# Designing a minibinder for PEP-dependent phosphotransferase enzyme III

A methionine stands beside a cluster of glutamates in this largely helical site, placing a flexible, oily side chain next to concentrated negative charge. The target is PEP-dependent phosphotransferase enzyme III from Gammaproteobacteria.

Target sequence: MELEEQVMGIIINAGQSRSLCYEALHAAKAGDFATADAKMQEAAHYSREAHLVQTQLIEADEGEGKTKMTLVMVHAQDHLMTSILAKELIAELIAIYRAQPLHA

Starting minibinder, 92 residues: SRLLRLVRRQFRELARRVAGDPAKLEVVRRYGRLLAKNAKLIQKGDNAYSKDHLREVIRIRFAFLRGRVASDDPGLARLIRRFSAEAVAAVQ

Backbone model:
Amino acid sequence: MELEEQVMGIIINAGQSRSLCYEALHAAKAGDFATADAKMQEAAHYSREAHLVQTQLIEADEGEGKTKMTLVMVHAQDHLMTSILAKELIAELIAIYRAQPLHA
Amino acid sequence: SRLLRLVRRQFRELARRVAGDPAKLEVVRRYGRLLAKNAKLIQKGDNAYSKDHLREVIRIRFAFLRGRVASDDPGLARLIRRFSAEAVAAVQ
Repeated sequence: MELEEQVMGIIINAGQSRSLCYEALHAAKAGDFATADAKMQEAAHYSREAHLVQTQLIEADEGEGKTKMTLVMVHAQDHLMTSILAKELIAELIAIYRAQPLHA
Repeated sequence: SRLLRLVRRQFRELARRVAGDPAKLEVVRRYGRLLAKNAKLIQKGDNAYSKDHLREVIRIRFAFLRGRVASDDPGLARLIRRFSAEAVAAVQ
């Protein structure tokens, strides 16, 4: 149960981060950069929460395979990594929209 | 939300189904609370990704539940699969 909830925590928090990043991008495309910034800050919170759980699992494993690897654990790592990449790329897209003259 | 009402009804029925087994009953109640909490959070999102994410979380939560309480009960396993599909379909 504890390991299962750690893995689900990664999936849920990474998914929240990614969802908020999309909402931030939508706001930036509409010129609402205050909302975009607030959404990206909230996304960073969820991304940090997911990463902290990943770190806990790595520490518990001690590099010796003490943490049992299941398909859902692999899936959770995919969620974490893709959410981090999405956040980084969306931050760059927001910067592009912010630089456009029509939104000044 | 309609999904939360459906999930709560589903988990009340599952709880009745396993009421004679205290260990299974505790697991069912725990999973119902967890899924409701997850759905409340994820439903705050207004985008296609959050809807697909919620559908996936529903499927995973019901699959875990099935493994924990229904490995020795094919009828219960079928009920849990049906409830999973119903909840997934209820996501807008």

All structures and binding effects here are computed, not measured.

The binder engages the target through helix 2, helix 3 and the loop between them, with its I60, R61 and F64 gathered around that methionine, target M8. Each variant is made from, and compared with, the best design so far, called the reference. Changes always refer to the binder.

## Variant 1

Problem: Y31 in helix 2 hydrogen-bonds to target E4, while loop residue G45 grazes target S19 and E23. What do Y31K and G45R do?

Solution: Computed binding goes up, and both changes enter the reference. K31 forms salt bridges with target E2, E4 and E5. R45 lies against target S19 and L20 and pairs with E23, though it also approaches the positive K39. Charge complementarity probably helps, but neither change can take the credit alone.

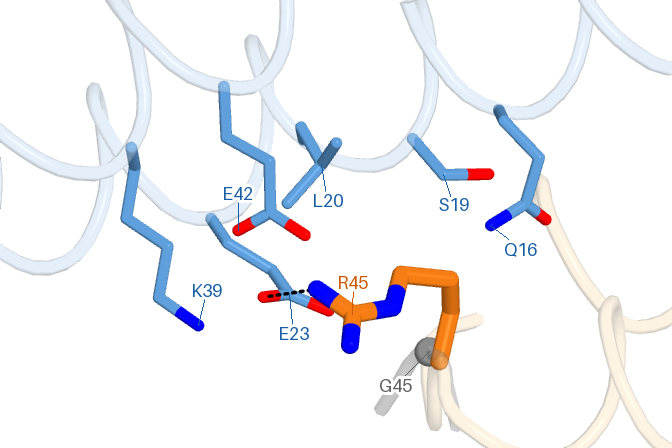
G45R near target S19, L20, E23 and K39, with the old residue gray, the new one orange and the target's residues blue. In every panel, a dashed line is a polar contact in that particular model; a bond that most other predictions lack is treated as absent in the text.

## Variant 2

Problem: K31 pairs with the target's glutamate cluster, and L34, a turn along, brushes target E5. How do K31F and L34M fare?

Solution: The pair is predicted to be deleterious. Both new side chains make only marginal contact, and binder R61 and R68 each lose a salt bridge. Nonpolar residues seem to offer this acidic patch little in exchange.

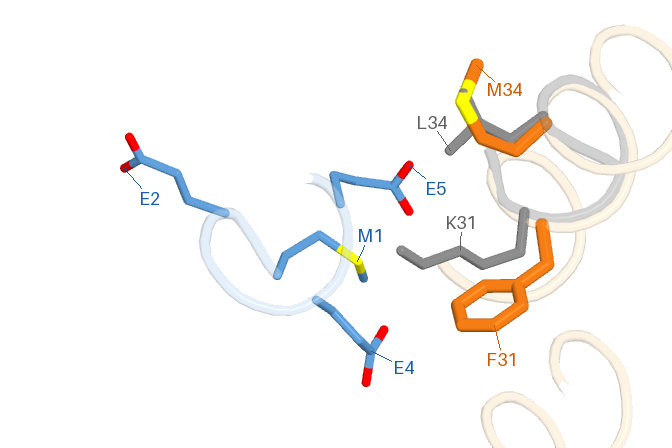
K31F and L34M beside target M1, E2, E4 and E5.

## Variant 3

Problem: L41 rests on target Q16, and R45 on target S19, L20 and E23. In helix 3, Y49 covers target G15, R18, S19 and Y22, while R61 meets target E4, E5 and M8. What follows from L41Y, R45T, Y49W and R61F?

Solution: Computed binding goes down sharply. No reliable bound arrangement emerges, so added bulk and lost charge are only possible explanations.

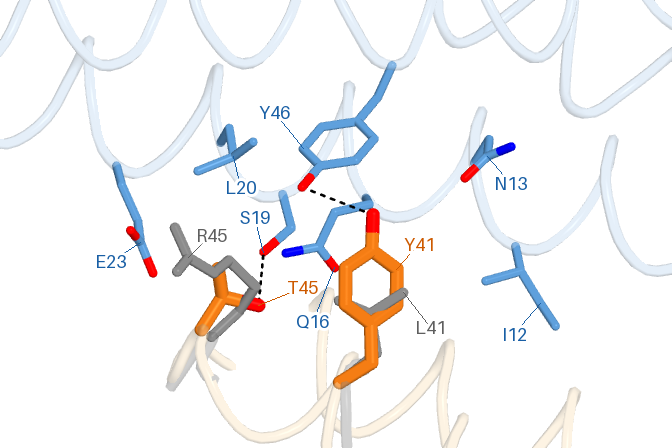
R45T and L41Y with target Q16, S19, L20 and E23.

## Variant 4

Problem: K31 bridges the glutamate cluster, N38 touches target I12, and S50 grazes target S19. H53, in helix 3, contacts target I11, I12 and G15 and hydrogen-bonds to I11's backbone. What about K31Y, N38Y, S50A and H53Q?

Solution: This set is predicted to be strongly deleterious. Q53 keeps the backbone bond and Y38 reaches target E5 and M8, but Y31 cannot form salt bridges and binder R61 leaves target M8. These losses may outweigh the gains.

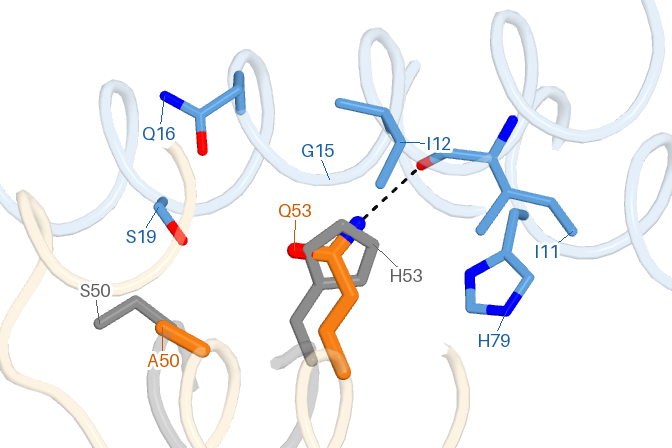
H53Q and S50A near target I11, I12, G15 and S19.

## Variant 5

Problem: I42 skims target Q16, and R45 pairs with target E23. In helix 3, E56 hydrogen-bonds to target H75 and H79, and F64 covers target E4, M8 and V72. How do I42S, R45E, E56Q and F64Y perform?

Solution: They send computed binding far down. Q56 and Y64 preserve most contacts, whereas E45 loses the salt bridge and sits near target E42. The charge reversal is a plausible cause.

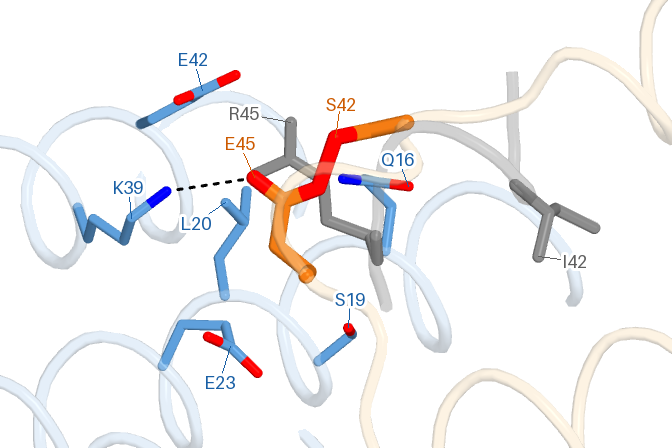
R45E and I42S beside target Q16, L20, E23 and E42.

## Variant 6

Problem: L34 lightly touches target E5, as V57 does target M8, I11 and I12. L41 meets target Q16, and R61 bridges target E4 and E5. What happens with L34R, L41I, V57L and R61K?

Solution: A strongly deleterious effect is predicted, and the binder cannot be placed with confidence. No contacts are available to explain it, though even conservative changes alter branching and reach.

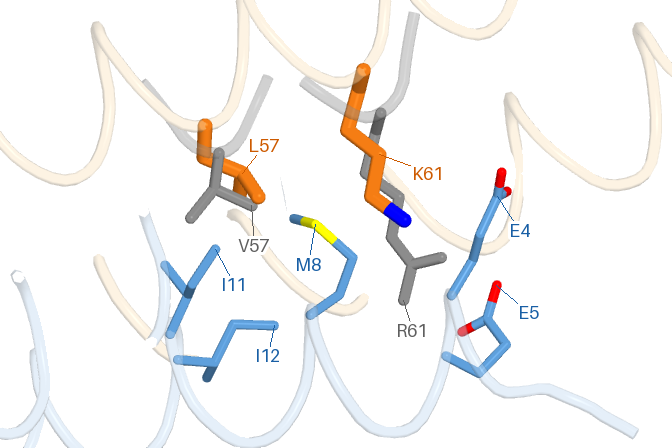
R61K and V57L with target E4, E5, M8 and I12.

## Variant 7

Problem: R45, R61 and R68 all pair with target glutamates, while A63 has no steady partner. Where do R45G, R61E, A63Y and R68E lead?

Solution: Computed binding goes down steeply, and the binder shifts. Y63 finds target V72, but the arginines' salt bridges vanish and E68 approaches target E4. Replacing attraction with repulsion probably contributes.

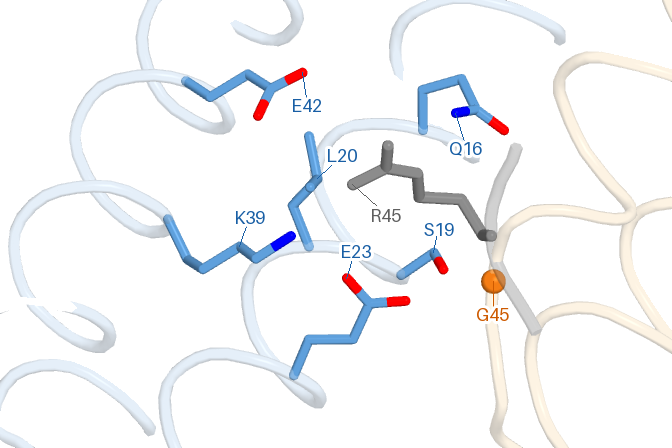
R45G near target S19, L20 and E23.

## Variant 8

Problem: K31 and, faintly, L34 touch the glutamate cluster; E56 bonds to target H75 and H79; F64 covers target E4, M8 and V72. What is the effect of K31E, L34R, E56K and F64I?

Solution: The combination is predicted to be highly deleterious. R34 pairs with target E5, but E31 faces the like charge of target E4, K56 loses the histidine hydrogen bonds, and I64 misses target V72. Any of these could be costly.

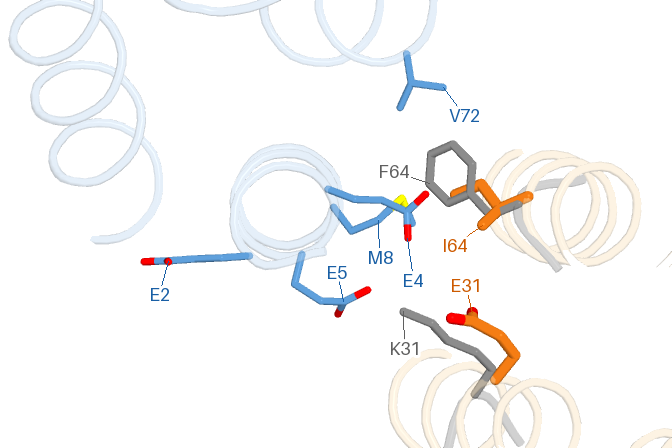
F64I and K31E beside target E4, E5, M8 and V72.

## Variant 9

Problem: L34 and S50 graze target E5 and S19 respectively, while R45 and R61 hold salt bridges. How does the design respond to L34K, R45G, S50A and R61Y?

Solution: Its computed binding goes down. Y61 retains contact with target M8, but K34 finds no steady partner and binder K31 loses target E2 and E5. Weaker charge pairing is a likely reason.

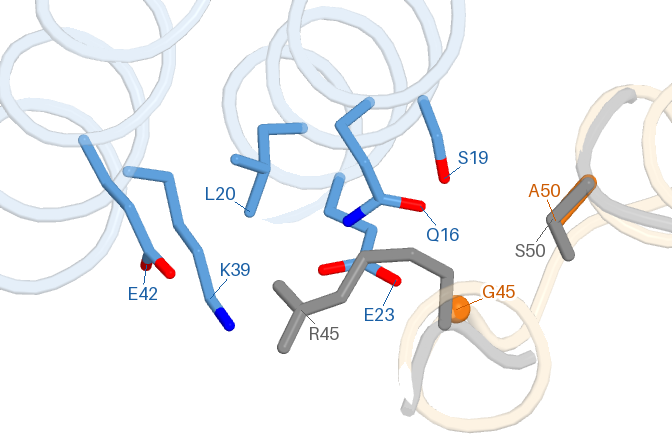
R45G and S50A with target S19, L20 and E23.

## Variant 10

Problem: R45 lies over target S19, L20 and E23, and H53 over target I11, I12 and G15. What do R45W and H53S bring?

Solution: Computed binding goes down by a wide margin. W45 turns toward target I12, G15 and Q16, S53 loses the backbone bond, and binder Y49 leaves target G15 and S19. A bulky ring and a shortened side chain appear to rearrange the central packing.

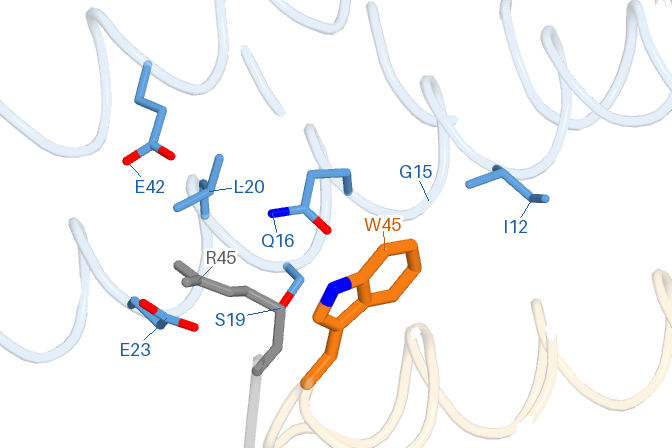
R45W near target I12, G15, Q16 and S19.

## Variant 11

Problem: L34 only brushes target E5, and S50 target S19. What should we expect from L34R and S50L?

Solution: Together they are predicted to be strongly deleterious. R34 pairs with target E2 and E5 as binder K31 loses them, suggesting competition. L50 has no steady contact, and binder H53 loses its backbone bond. The contacts do not fully explain so large an effect.

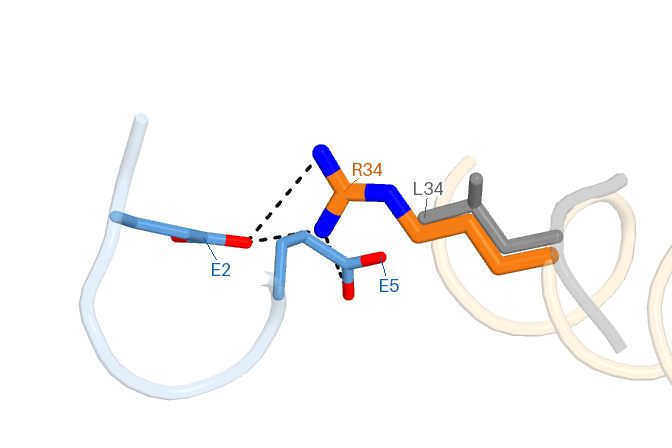
L34R beside target E2 and E5.

## Variant 12

Problem: K31 meets the glutamate cluster, N38 meets target I12, and Y49 and H53 both touch target G15. How do K31E, N38S, Y49F and H53R turn out?

Solution: Computed binding goes far down, leaving no trustworthy model of the complex. Repulsion at binder position 31 is possible, but the cause is unresolved.

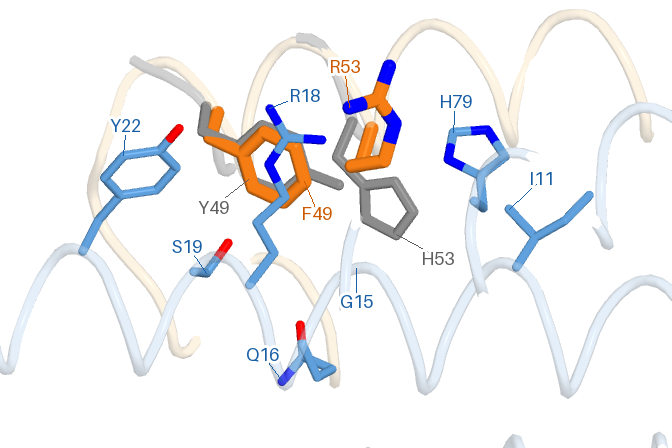
Y49F and H53R with target I11, G15, R18 and Y22.

## Variant 13

Problem: Q43 lacks a steady contact, S50 skims target S19, H53 bonds to target I11, and I60 rests on target M8. What comes of Q43E, S50A, H53N and I60L?

Solution: The variant is predicted to be severely deleterious. Its placement is too uncertain to read contacts from, and no single change can be blamed.

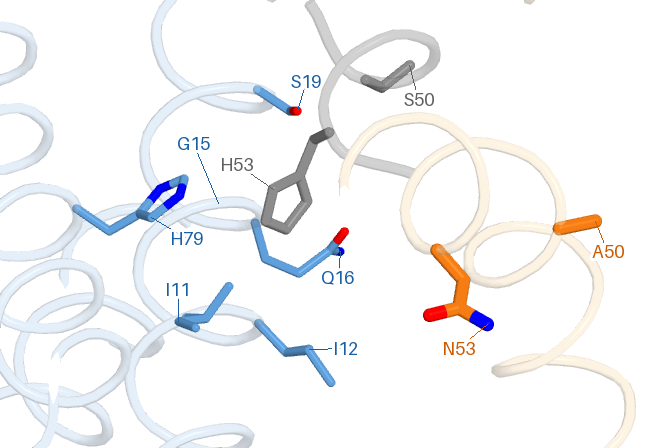
H53N and S50A, overlaid on the reference, near target I11, G15 and S19.

## Variant 14

Problem: K31 and R68 pair with the glutamate cluster, loop residue D46 grazes target E23, and F64 covers target E4, M8 and V72. What about K31H, D46N, F64W and R68H?

Solution: The set is predicted to be neutral, so the reference stays. H31 touches target M1, H68 hydrogen-bonds to target E4, and W64 keeps the phenylalanine's partners. New packing by binder L34, I42 and V57 may offset the lost salt bridges.

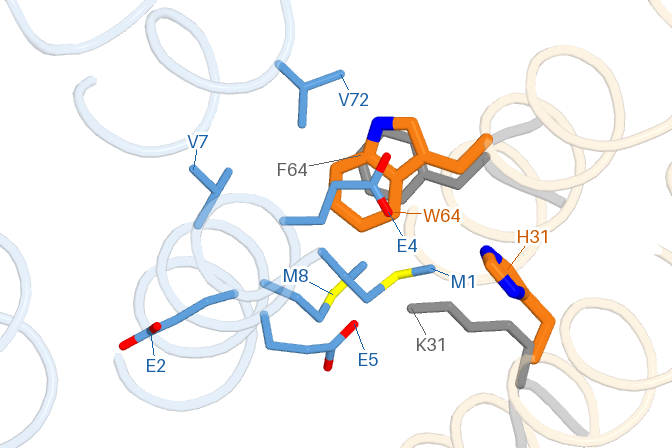
F64W and K31H beside target M1, E4, M8 and V72.

## Variant 15

Problem: N47 and S50 skim target S19, Y49 spans target G15, R18, S19 and Y22, and F64 reaches target V72. How do N47T, Y49E, S50M and F64M fare?

Solution: They take computed binding sharply down. Although E49 pairs with target R18 and M50 touches target G15 and S19, the tyrosine's broad contact is gone and M64 misses target V72. Lost aromatic packing may be responsible.

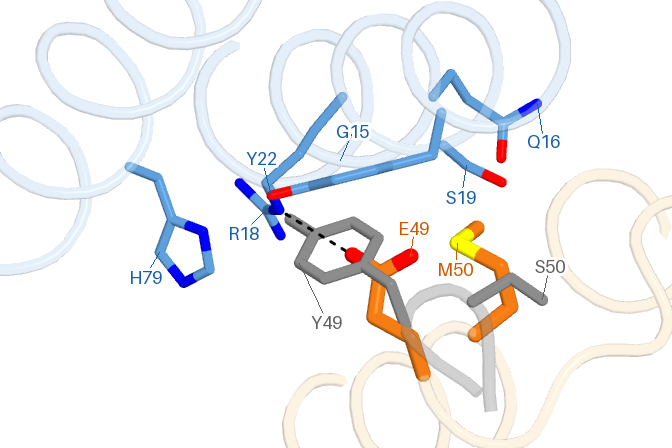
Y49E and S50M near target G15, R18, S19 and Y22.

## Variant 16

Problem: L34 brushes target E5, R45 and R61 bridge target glutamates, and F64 covers target E4, M8 and V72. What follows from L34K, R45G, R61Y and F64L?

Solution: The predicted effect is deleterious. Y61 and L64 still touch target M8, but contact with V72 is lost. As in variant 9, missing salt bridges probably matter, despite a new hydrogen bond from binder S50 to target S19.

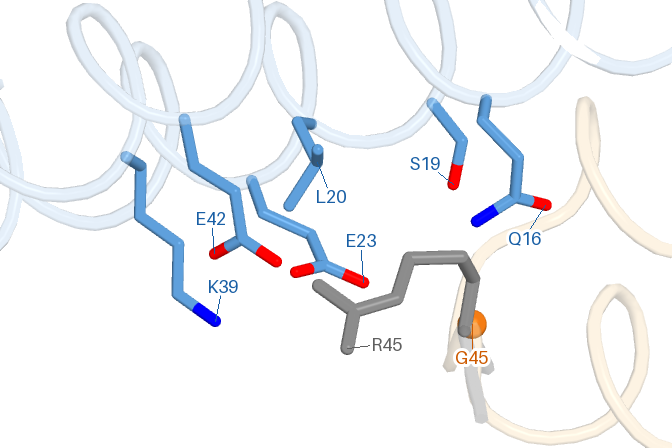
R45G with target S19, E23 and E42.

## Variant 17

Problem: R30, in helix 2, pairs with target E2, and Y49 spans target G15, R18, S19 and Y22. What do R30Y and Y49L do?

Solution: Computed binding goes down heavily. Y30 merely grazes target E5, L49 keeps only target Y22, and binder H53 loses its backbone bond. Reduced coverage and lost charge may both contribute.

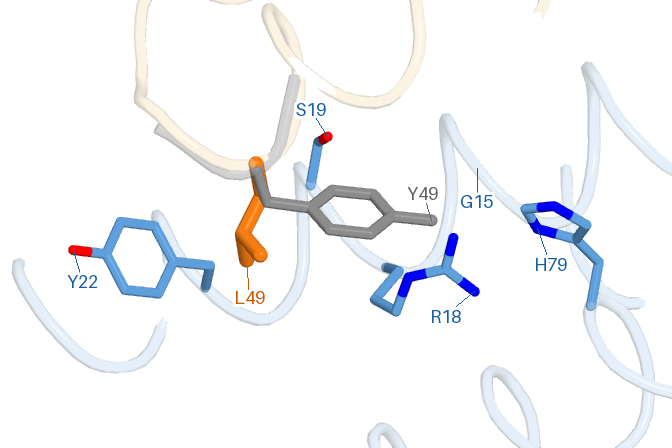
Y49L beside target G15, R18, S19 and Y22.

## Variant 18

Problem: A48 and A63 have no steady partners, H53 bonds to target I11, and I60 touches target M8. What happens with A48P, H53N, I60L and A63R?

Solution: These changes are predicted to be beneficial, and all enter the reference. P48 rests against target Y22, N53 keeps the backbone bond, L60 stays on target M8, and R63 brushes target V72. Binder N47 gains target Y22 and E23, and binder R45 gains target E42, although binder K31 loses target E2 and E5.

Proline often suits the start of a helix and may steady the adjoining loop, but its effect is not isolated. H53N and I60L also appear in variant 13, so the accompanying changes evidently matter.

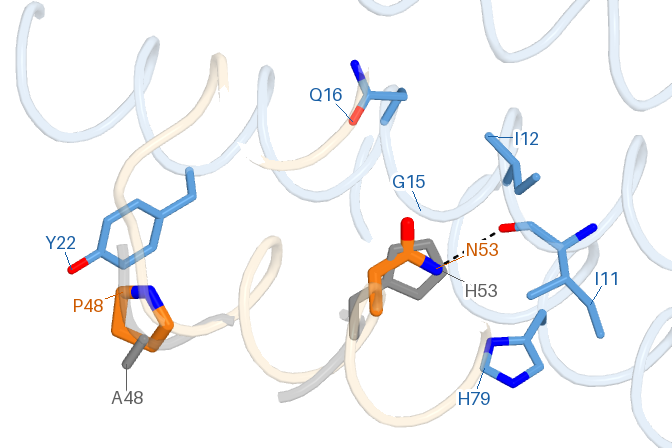
H53N and A48P near target I11, G15 and Y22.

## What the target wants

Variant 18 is the best design overall, with computed binding far above the start. It carries Y31K, G45R, A48P, H53N, I60L and A63R.

Final sequence: SRLLRLVRRQFRELARRVAGDPAKLEVVRRKGRLLAKNAKLIQKRDNPYSKDNLREVIRLRFRFLRGRVASDDPGLARLIRRFSAEAVAAVQ

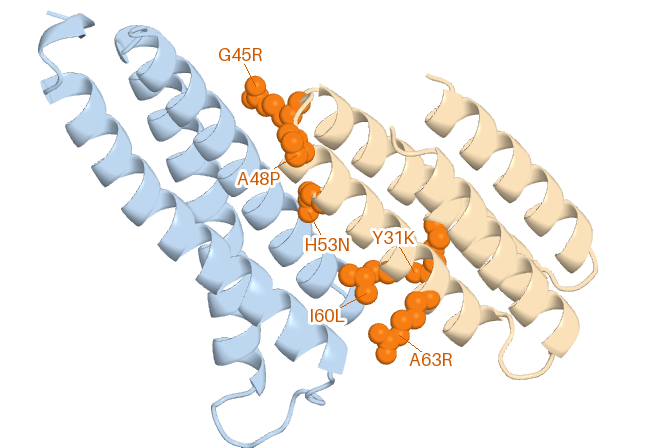
The final complex, with the target pale blue, the binder pale orange and side chains that differ from the start as orange spheres.

The predictions favor positive side chains at both ends of the interface: binder R30, K31 and R61 facing target E2, E4 and E5, and binder R45 facing target E23 and E42. They also favor aromatic packing, with Y49 across target R18, S19 and Y22, and a ring at position 64 over target M8 and V72. Between these, the best model has nonpolar V57 and L60 on target M8, a hydrogen-bond donor at position 53 for the backbone of target I11, and E56 bonded to target H75.

The predictions disfavor variants with acidic residues at binder positions 31, 45, 61 or 68, smaller nonaromatic residues at 49 or 64, or arginine at 34. Because every variant combines changes, these preferences remain inferences about residues acting together.